Interviewer: The target is a bacterial anti-sigma factor antagonist: MQMRSFWDQDVYVIELAGKLMGGPDSEGFHSQVKEAVQRGGRNVIVDLRGVDWLNSWGVGLLVSAYTTIKNSGGQLALVGCSPKVMTVFKMTRFDSVFIFADSVTGAVSKF

The starting binder is a nanobody, numbered sequentially: EVQLVESGGGLVQAGGSLRLSCVASGISIKNDILAWYRQPPGNERDWVATILLDVAVYADSVKGRFTVSRDNAKNTLYLQMNSLEPEDTATYYCWDLNAGIWGQGTLVTVSS

Predicted structure:
Amino acid sequence: MQMRSFWDQDVYVIELAGKLMGGPDSEGFHSQVKEAVQRGGRNVIVDLRGVDWLNSWGVGLLVSAYTTIKNSGGQLALVGCSPKVMTVFKMTRFDSVFIFADSVTGAVSKF
Amino acid sequence: EVQLVESGGGLVQAGGSLRLSCVASGISIKNDILAWYRQPPGNERDWVATILLDVAVYADSVKGRFTVSRDNAKNTLYLQMNSLEPEDTATYYCWDLNAGIWGQGTLVTVSS
Repeated sequence: MQMRSFWDQDVYVIELAGKLMGGPDSEGFHSQVKEAVQRGGRNVIVDLRGVDWLNSWGVGLLVSAYTTIKNSGGQLALVGCSPKVMTVFKMTRFDSVFIFADSVTGAVSKF
Repeated sequence: EVQLVESGGGLVQAGGSLRLSCVASGISIKNDILAWYRQPPGNERDWVATILLDVAVYADSVKGRFTVSRDNAKNTLYLQMNSLEPEDTATYYCWDLNAGIWGQGTLVTVSS
């Protein structure tokens, strides 16, 4: 899993690429989520356009981010989910938990 | 051996309450996606609720009446069922999605 994060105006964007399946990458992602909250980010976007697969562990990673951000008073949106990735969210029933959008601009409008 | 074992089913009157337990052995459930499903007599298995960490989602037919919870120290998943109706009659199964395993089920019968 590759990761890049940055501010886009007043939203914090975490871009992910590859497979979200578990392993050593979880610490880096948790650190970026914590950094977003610590820097006053109330609206966080996880960009999944580069993610071609995730498993139940990957869903857990995103639910953990959701919880961290919500507990700080913020909102999380997921953008760019492929149909295959969306199917995993539906199979786990967590498709009702997240804000989904096709783009960062679309996600901002739903905050 | 990796195993899920449900218990707490039985016969209950409409309007009553029941608490189901699902004890896991051979695995830790604390970070797993866990679910309750039910199979009414002569029907397919229906989703009831899913929980991960402290986030739970429910089927519309049980929302507000059922509460899923977990006790990680006891490696146990719970389903608190309140305001039971005859339509809740089913065999209830727990499922660990991460491990890919089901329990063997516990029968709940709700009489009018």

Designer: Every structure and binding effect here is computed, not measured.

Interviewer: Does V55E, in the binder's CDR2, cost us any binding?

Designer: Yes, predicted binding drops. Valine nestles against the target's V63, Y66, F94 and V97. Glutamate gains a hydrogen bond to T67 and a salt bridge to K70 but loses V97, and its charge probably suits this greasy patch poorly.

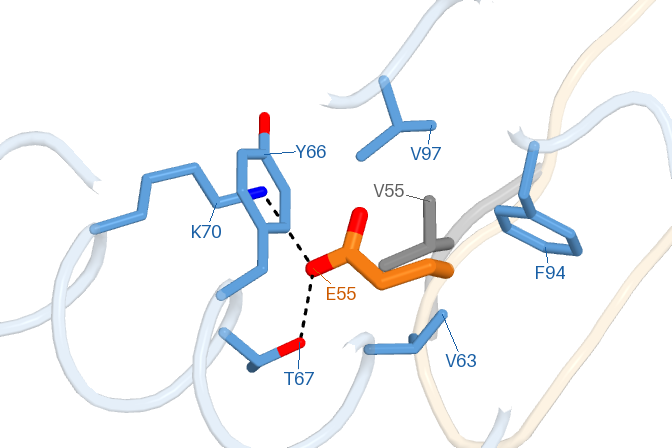
V55E near the target's V63, Y66, T67, K70, F94 and V97, with the old side chain gray, the new orange and target residues blue. The close-ups each come from a single predicted structure, whose polar contacts are dashed; the text follows the consensus of the predictions, so the two can differ.

Interviewer: Is L52P in CDR2, with N98K in CDR3, a neutral change?

Designer: No, it's predicted to be very detrimental, with no reliable binding pose. Leucine lies against the target's V59, V63 and F94, while asparagine grazes S56 and W57. Proline may distort the loop, but either replacement could be responsible.

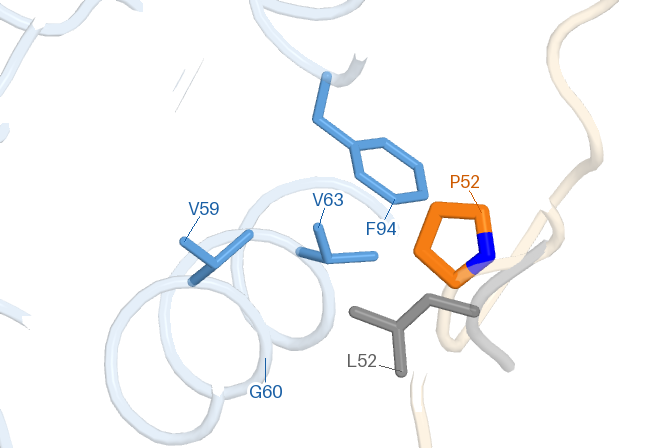
L52P laid onto the earlier pose, near the target's V59, V63 and F94.

Interviewer: Is binding worse or better with L52G?

Designer: Much worse in the prediction, again without a dependable pose. Glycine leaves no side chain to meet the target's V59, V63 and F94, and may loosen the loop.

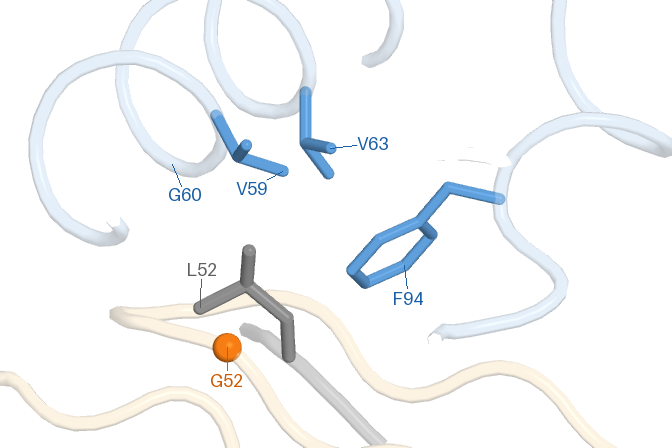
L52G near the target's V59, V63 and F94.

Interviewer: Where does I33F, in CDR1, land relative to the best design so far?

Designer: On par, as modelled. Phenylalanine keeps isoleucine's contacts with the target's S56, V59 and T92 and adds F94. There seems to be room for a ring, but no reward.

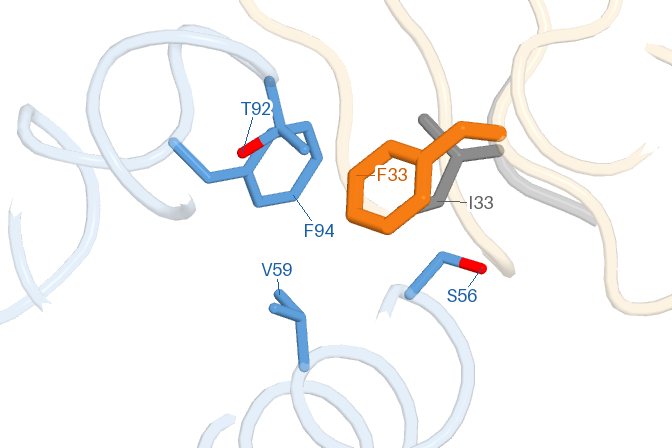
I33F near the target's S56, V59, T92 and F94.

Interviewer: Does L52R show enhanced affinity?

Designer: No, predicted affinity is diminished. Arginine keeps the target's V63 and F94 and trades V59 for a hydrogen bond to G60's backbone. That probably doesn't repay placing a charge among nonpolar residues.

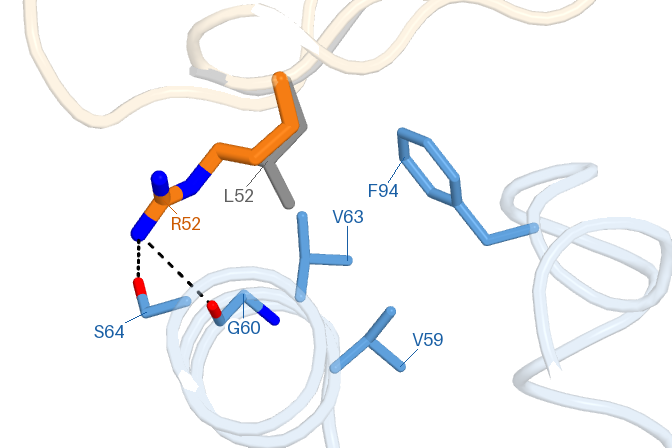
L52R near the target's V59, G60, V63 and F94.

Interviewer: Does I33M, with V57T in CDR2, cost us anything?

Designer: No, computed binding holds. Methionine keeps isoleucine's contacts and adds the target's F94. Where valine rests against the target's R93, threonine hydrogen-bonds to its backbone and touches F94. We still keep the starting design.

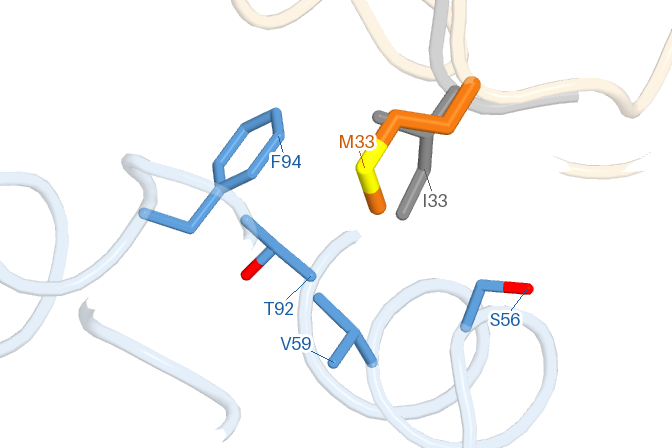
I33M near the target's S56, V59, T92 and F94.

Interviewer: Is L97E, in CDR3, neutral for binding?

Designer: No, it's predicted to be beneficial, and we carry it forward. Both side chains only brush the target's S56 and T92, so direct contacts don't explain it. Elsewhere, the binder's I33 gains the target's F94, T50 gains R93 and L53 gains V63, suggesting a snugger fit.

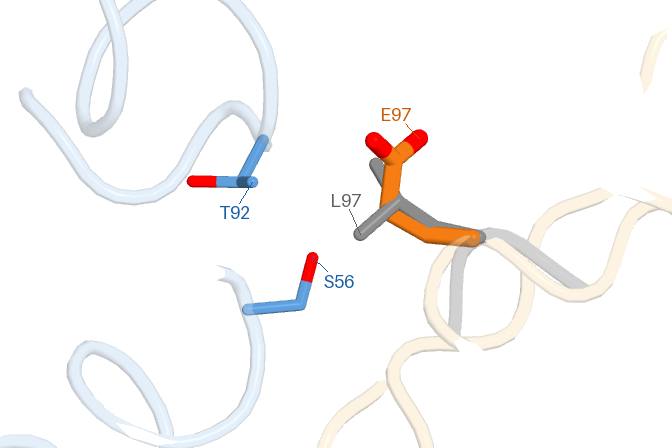
L97E near the target's S56 and T92.

Interviewer: Is binding worse or better with D54K, in CDR2, plus E97Q?

Designer: Worse, by prediction. Lysine loses aspartate's light touch on the target's T67, glutamine only skims S56, M91 and T92, and the binder's I33 loses F94. Both replacements remove a negative charge, and their effects can't be separated.

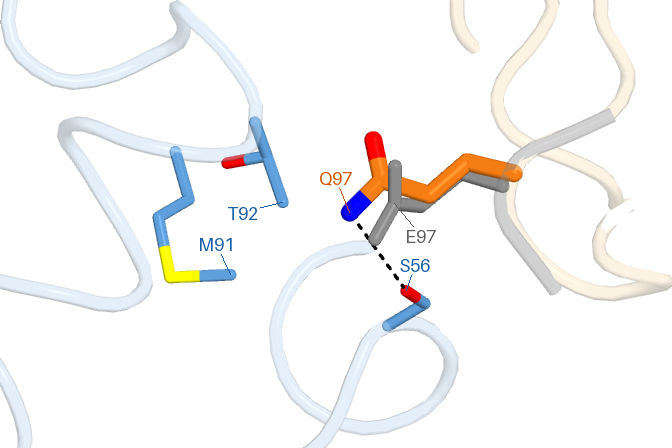
E97Q near the target's S56, M91 and T92.

Interviewer: Where does L53T, in CDR2, land when paired with E97S?

Designer: Far below the best design so far, in the model. Leucine covers the target's V63 and S64, whereas threonine makes no lasting contact, perhaps being too short. Serine brushes only S56, and contacts with the target's R93 and V97 are lost elsewhere. Either replacement may contribute.

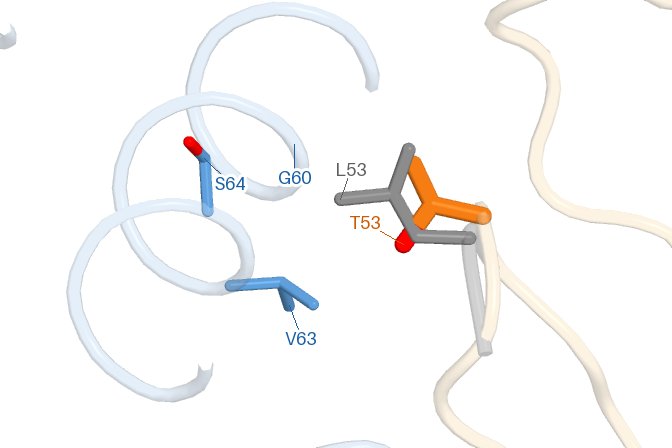
L53T near the target's G60, V63 and S64.

Interviewer: Does V55A enhance affinity?

Designer: No, expected affinity falls sharply. Alanine hardly reaches the target's V63, Y66 and F94, and loses V97. Together with the glutamate result, this suggests the patch needs nonpolar bulk to fill it.

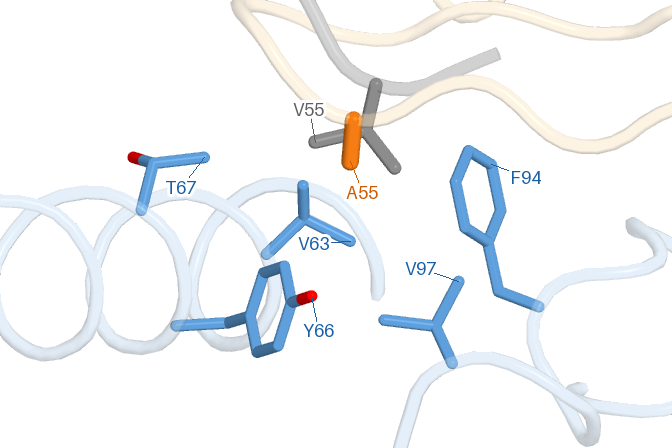
V55A near the target's V63, Y66, F94 and V97.

Interviewer: Does V57A cost us binding?

Designer: Yes, some predicted binding is lost. Valine leans on the target's R93, while alanine just grazes R93 and S96. Threonine was tolerated alongside I33M, so a side chain of about valine's size may be what matters.

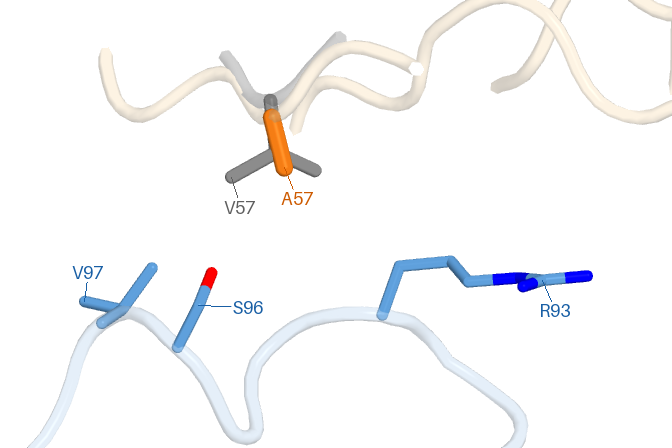
V57A near the target's R93 and S96.

Interviewer: Is N31Y, in CDR1, a neutral change?

Designer: Yes, neutral in the model. Asparagine and tyrosine both only skim the target's W57, so the ring apparently finds little to grip.

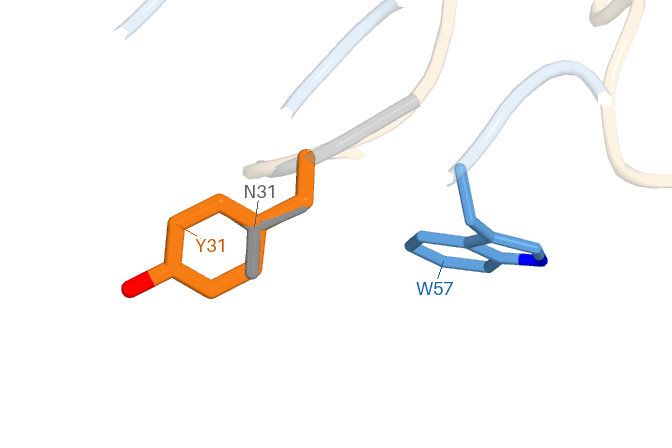
N31Y near the target's W57.

Interviewer: Is binding worse or better with D32Y in CDR1 and A99L in CDR3?

Designer: Better, as predicted, and the pair joins the best design so far. Aspartate grazes the target's W57, whereas tyrosine settles against it, a natural aromatic pairing. Neither residue at binder position 99 steadily touches the target. Tyrosine is the likelier cause, though it isn't tested alone.

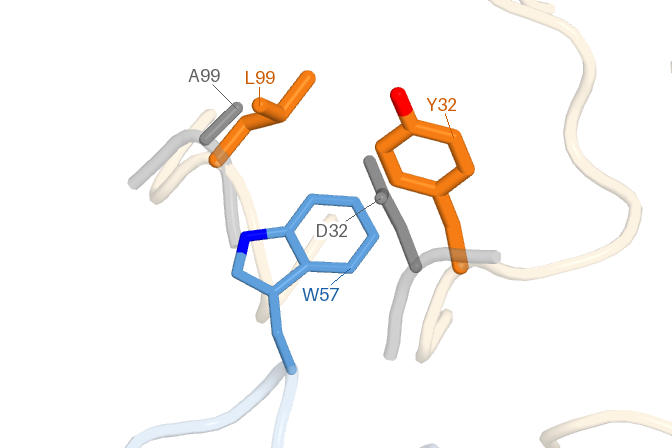
D32Y and A99L, with the target's W57.

Interviewer: Where does L52F with L53F land?

Designer: Level with the best design so far in predicted binding, so we don't keep it. F52 meets the target's G60, V63 and F94, as leucine now does, and F53 adds T67 to S64. The binder's N98 gains a hydrogen bond to S56's backbone, but I33 loses S56, V59 and T92, so gains and losses may cancel.

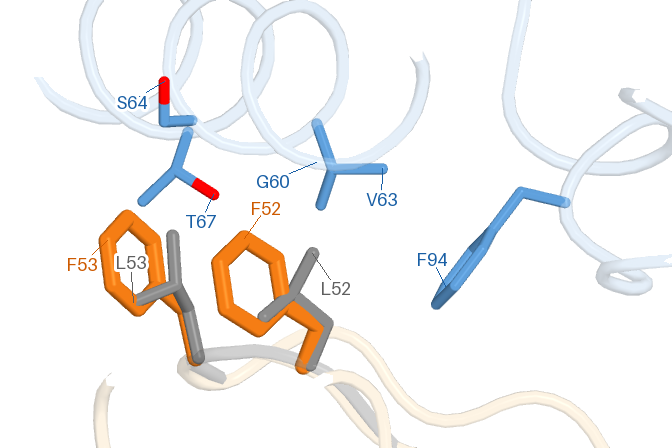
L52F and L53F near the target's G60, V63, S64, T67 and F94.

Interviewer: Does Y32E with L53A show enhanced affinity?

Designer: No, computed affinity is greatly diminished. Glutamate only brushes the target's W57, where tyrosine sits closely, and alanine lets go of S64. Two bulky contacts disappear together, so I can't divide the blame.

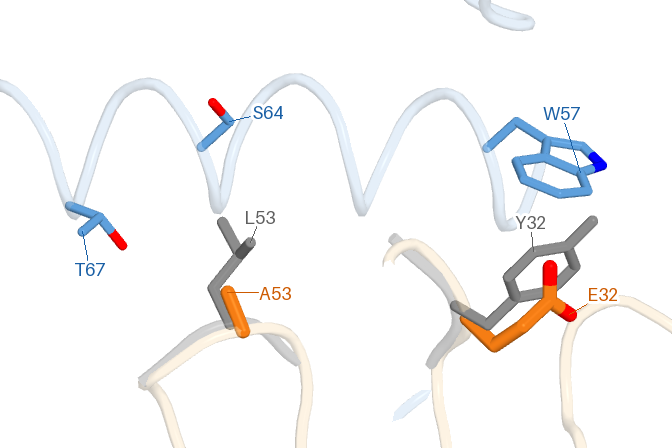
Y32E and L53A near the target's W57, S64 and T67.

Interviewer: Do L53Q and E97N together cost us anything?

Designer: Yes, modelled binding weakens. Glutamine keeps leucine's contact with the target's S64 and hydrogen-bonds to it. Asparagine swaps glutamate's contact with T92, now a close one, for a hydrogen bond to S56. Perhaps the new bonds merely replace those made with water.

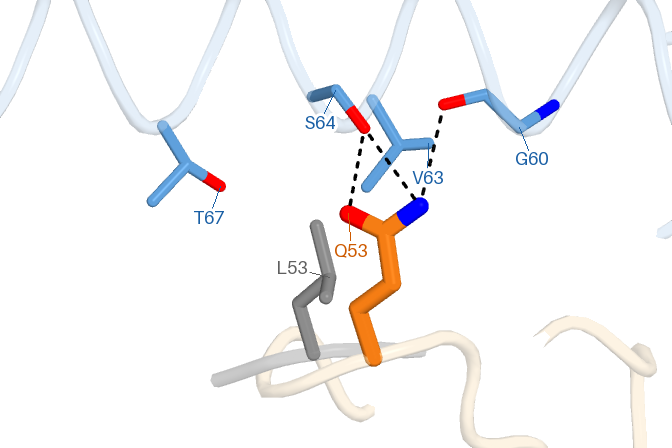
L53Q near the target's V63, S64 and T67.

Interviewer: Is L52S with L53F neutral?

Designer: No, it's predicted to help, and both are carried forward. Serine gives up the target's G60 but keeps V63 and F94, while F53 spans V63 and S64. The binder's I33 loses T92. This design differs from the double phenylalanine only at 52, so serine is favored over a ring there. It may leave F53 room to settle while, unlike glycine, retaining a side chain.

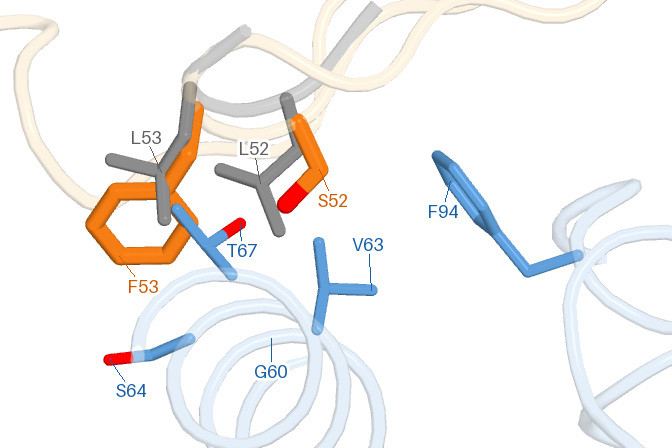
L52S and L53F near the target's G60, V63, S64 and F94.

Interviewer: Is binding worse or better with N31P and Y32F?

Designer: The prediction is worse. Proline sits closer to the target's W57 than asparagine does, phenylalanine keeps tyrosine's contact there, and the binder's I33 regains T92. The contacts don't explain the drop, though a stiffer loop or the missing hydroxyl might.

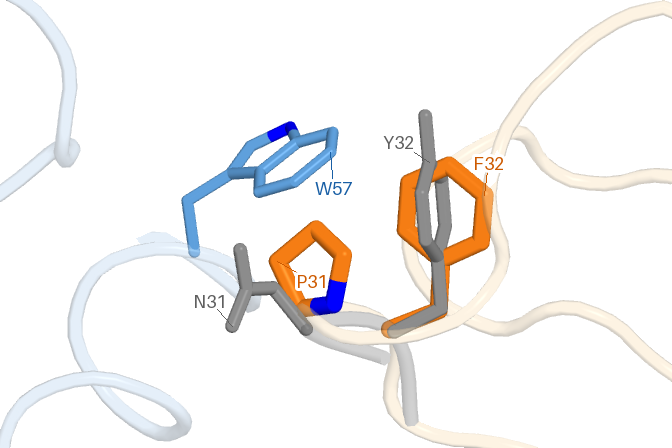
N31P and Y32F near the target's W57.

Interviewer: Where does D54L land?

Designer: Far below the best design so far, with no trustworthy pose predicted. Aspartate now hydrogen-bonds to the target's T67, which leucine's side chain cannot do. It may also help shape the CDR2 turn.

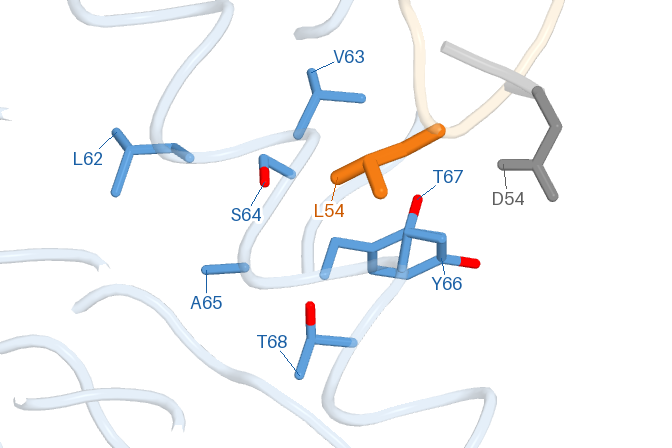
D54L laid onto the earlier pose, near the target's V63, S64 and T67.

Interviewer: Which design is best overall?

Designer: The one carrying D32Y, L52S, L53F, L97E and A99L, predicted to bind far better than the start, with a confidently modelled interface: EVQLVESGGGLVQAGGSLRLSCVASGISIKNYILAWYRQPPGNERDWVATISFDVAVYADSVKGRFTVSRDNAKNTLYLQMNSLEPEDTATYYCWDENLGIWGQGTLVTVSS

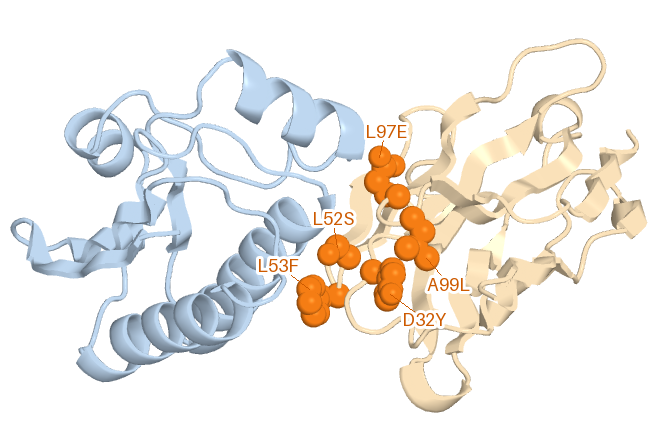
The final complex, with the target pale blue, the binder pale orange and changed side chains as orange spheres.

Interviewer: What does this target want from a binder?

Designer: The predictions favor covering its largely nonpolar helical face and the neighboring loop around F94, mostly with CDR2. Binder position 55 wants a hydrophobic side chain like valine against the target's V63, Y66, F94 and V97. Position 53 favors leucine or phenylalanine over V63 and S64, with the ring doing best beside serine at 52. Aspartate at 54 supplies a hydrogen bond to T67, and a valine-sized residue at 57 joins the binder's W47 and T50 against the target's R93.

Outside CDR2, they favor tyrosine at 32 against the target's W57, a sizeable hydrophobic residue at 33, and glutamate at 97 near T92, with the binder's N98 bonding to S56.

They disfavor glycine or arginine at 52, glutamate at 55, leucine at 54 and alanine at 55 or 57. Designs with proline at 31 or 52, or a small or polar residue at 53, also fare worse, though each carries a second replacement. An extra hydrogen bond alone is no reason to expect tighter binding here.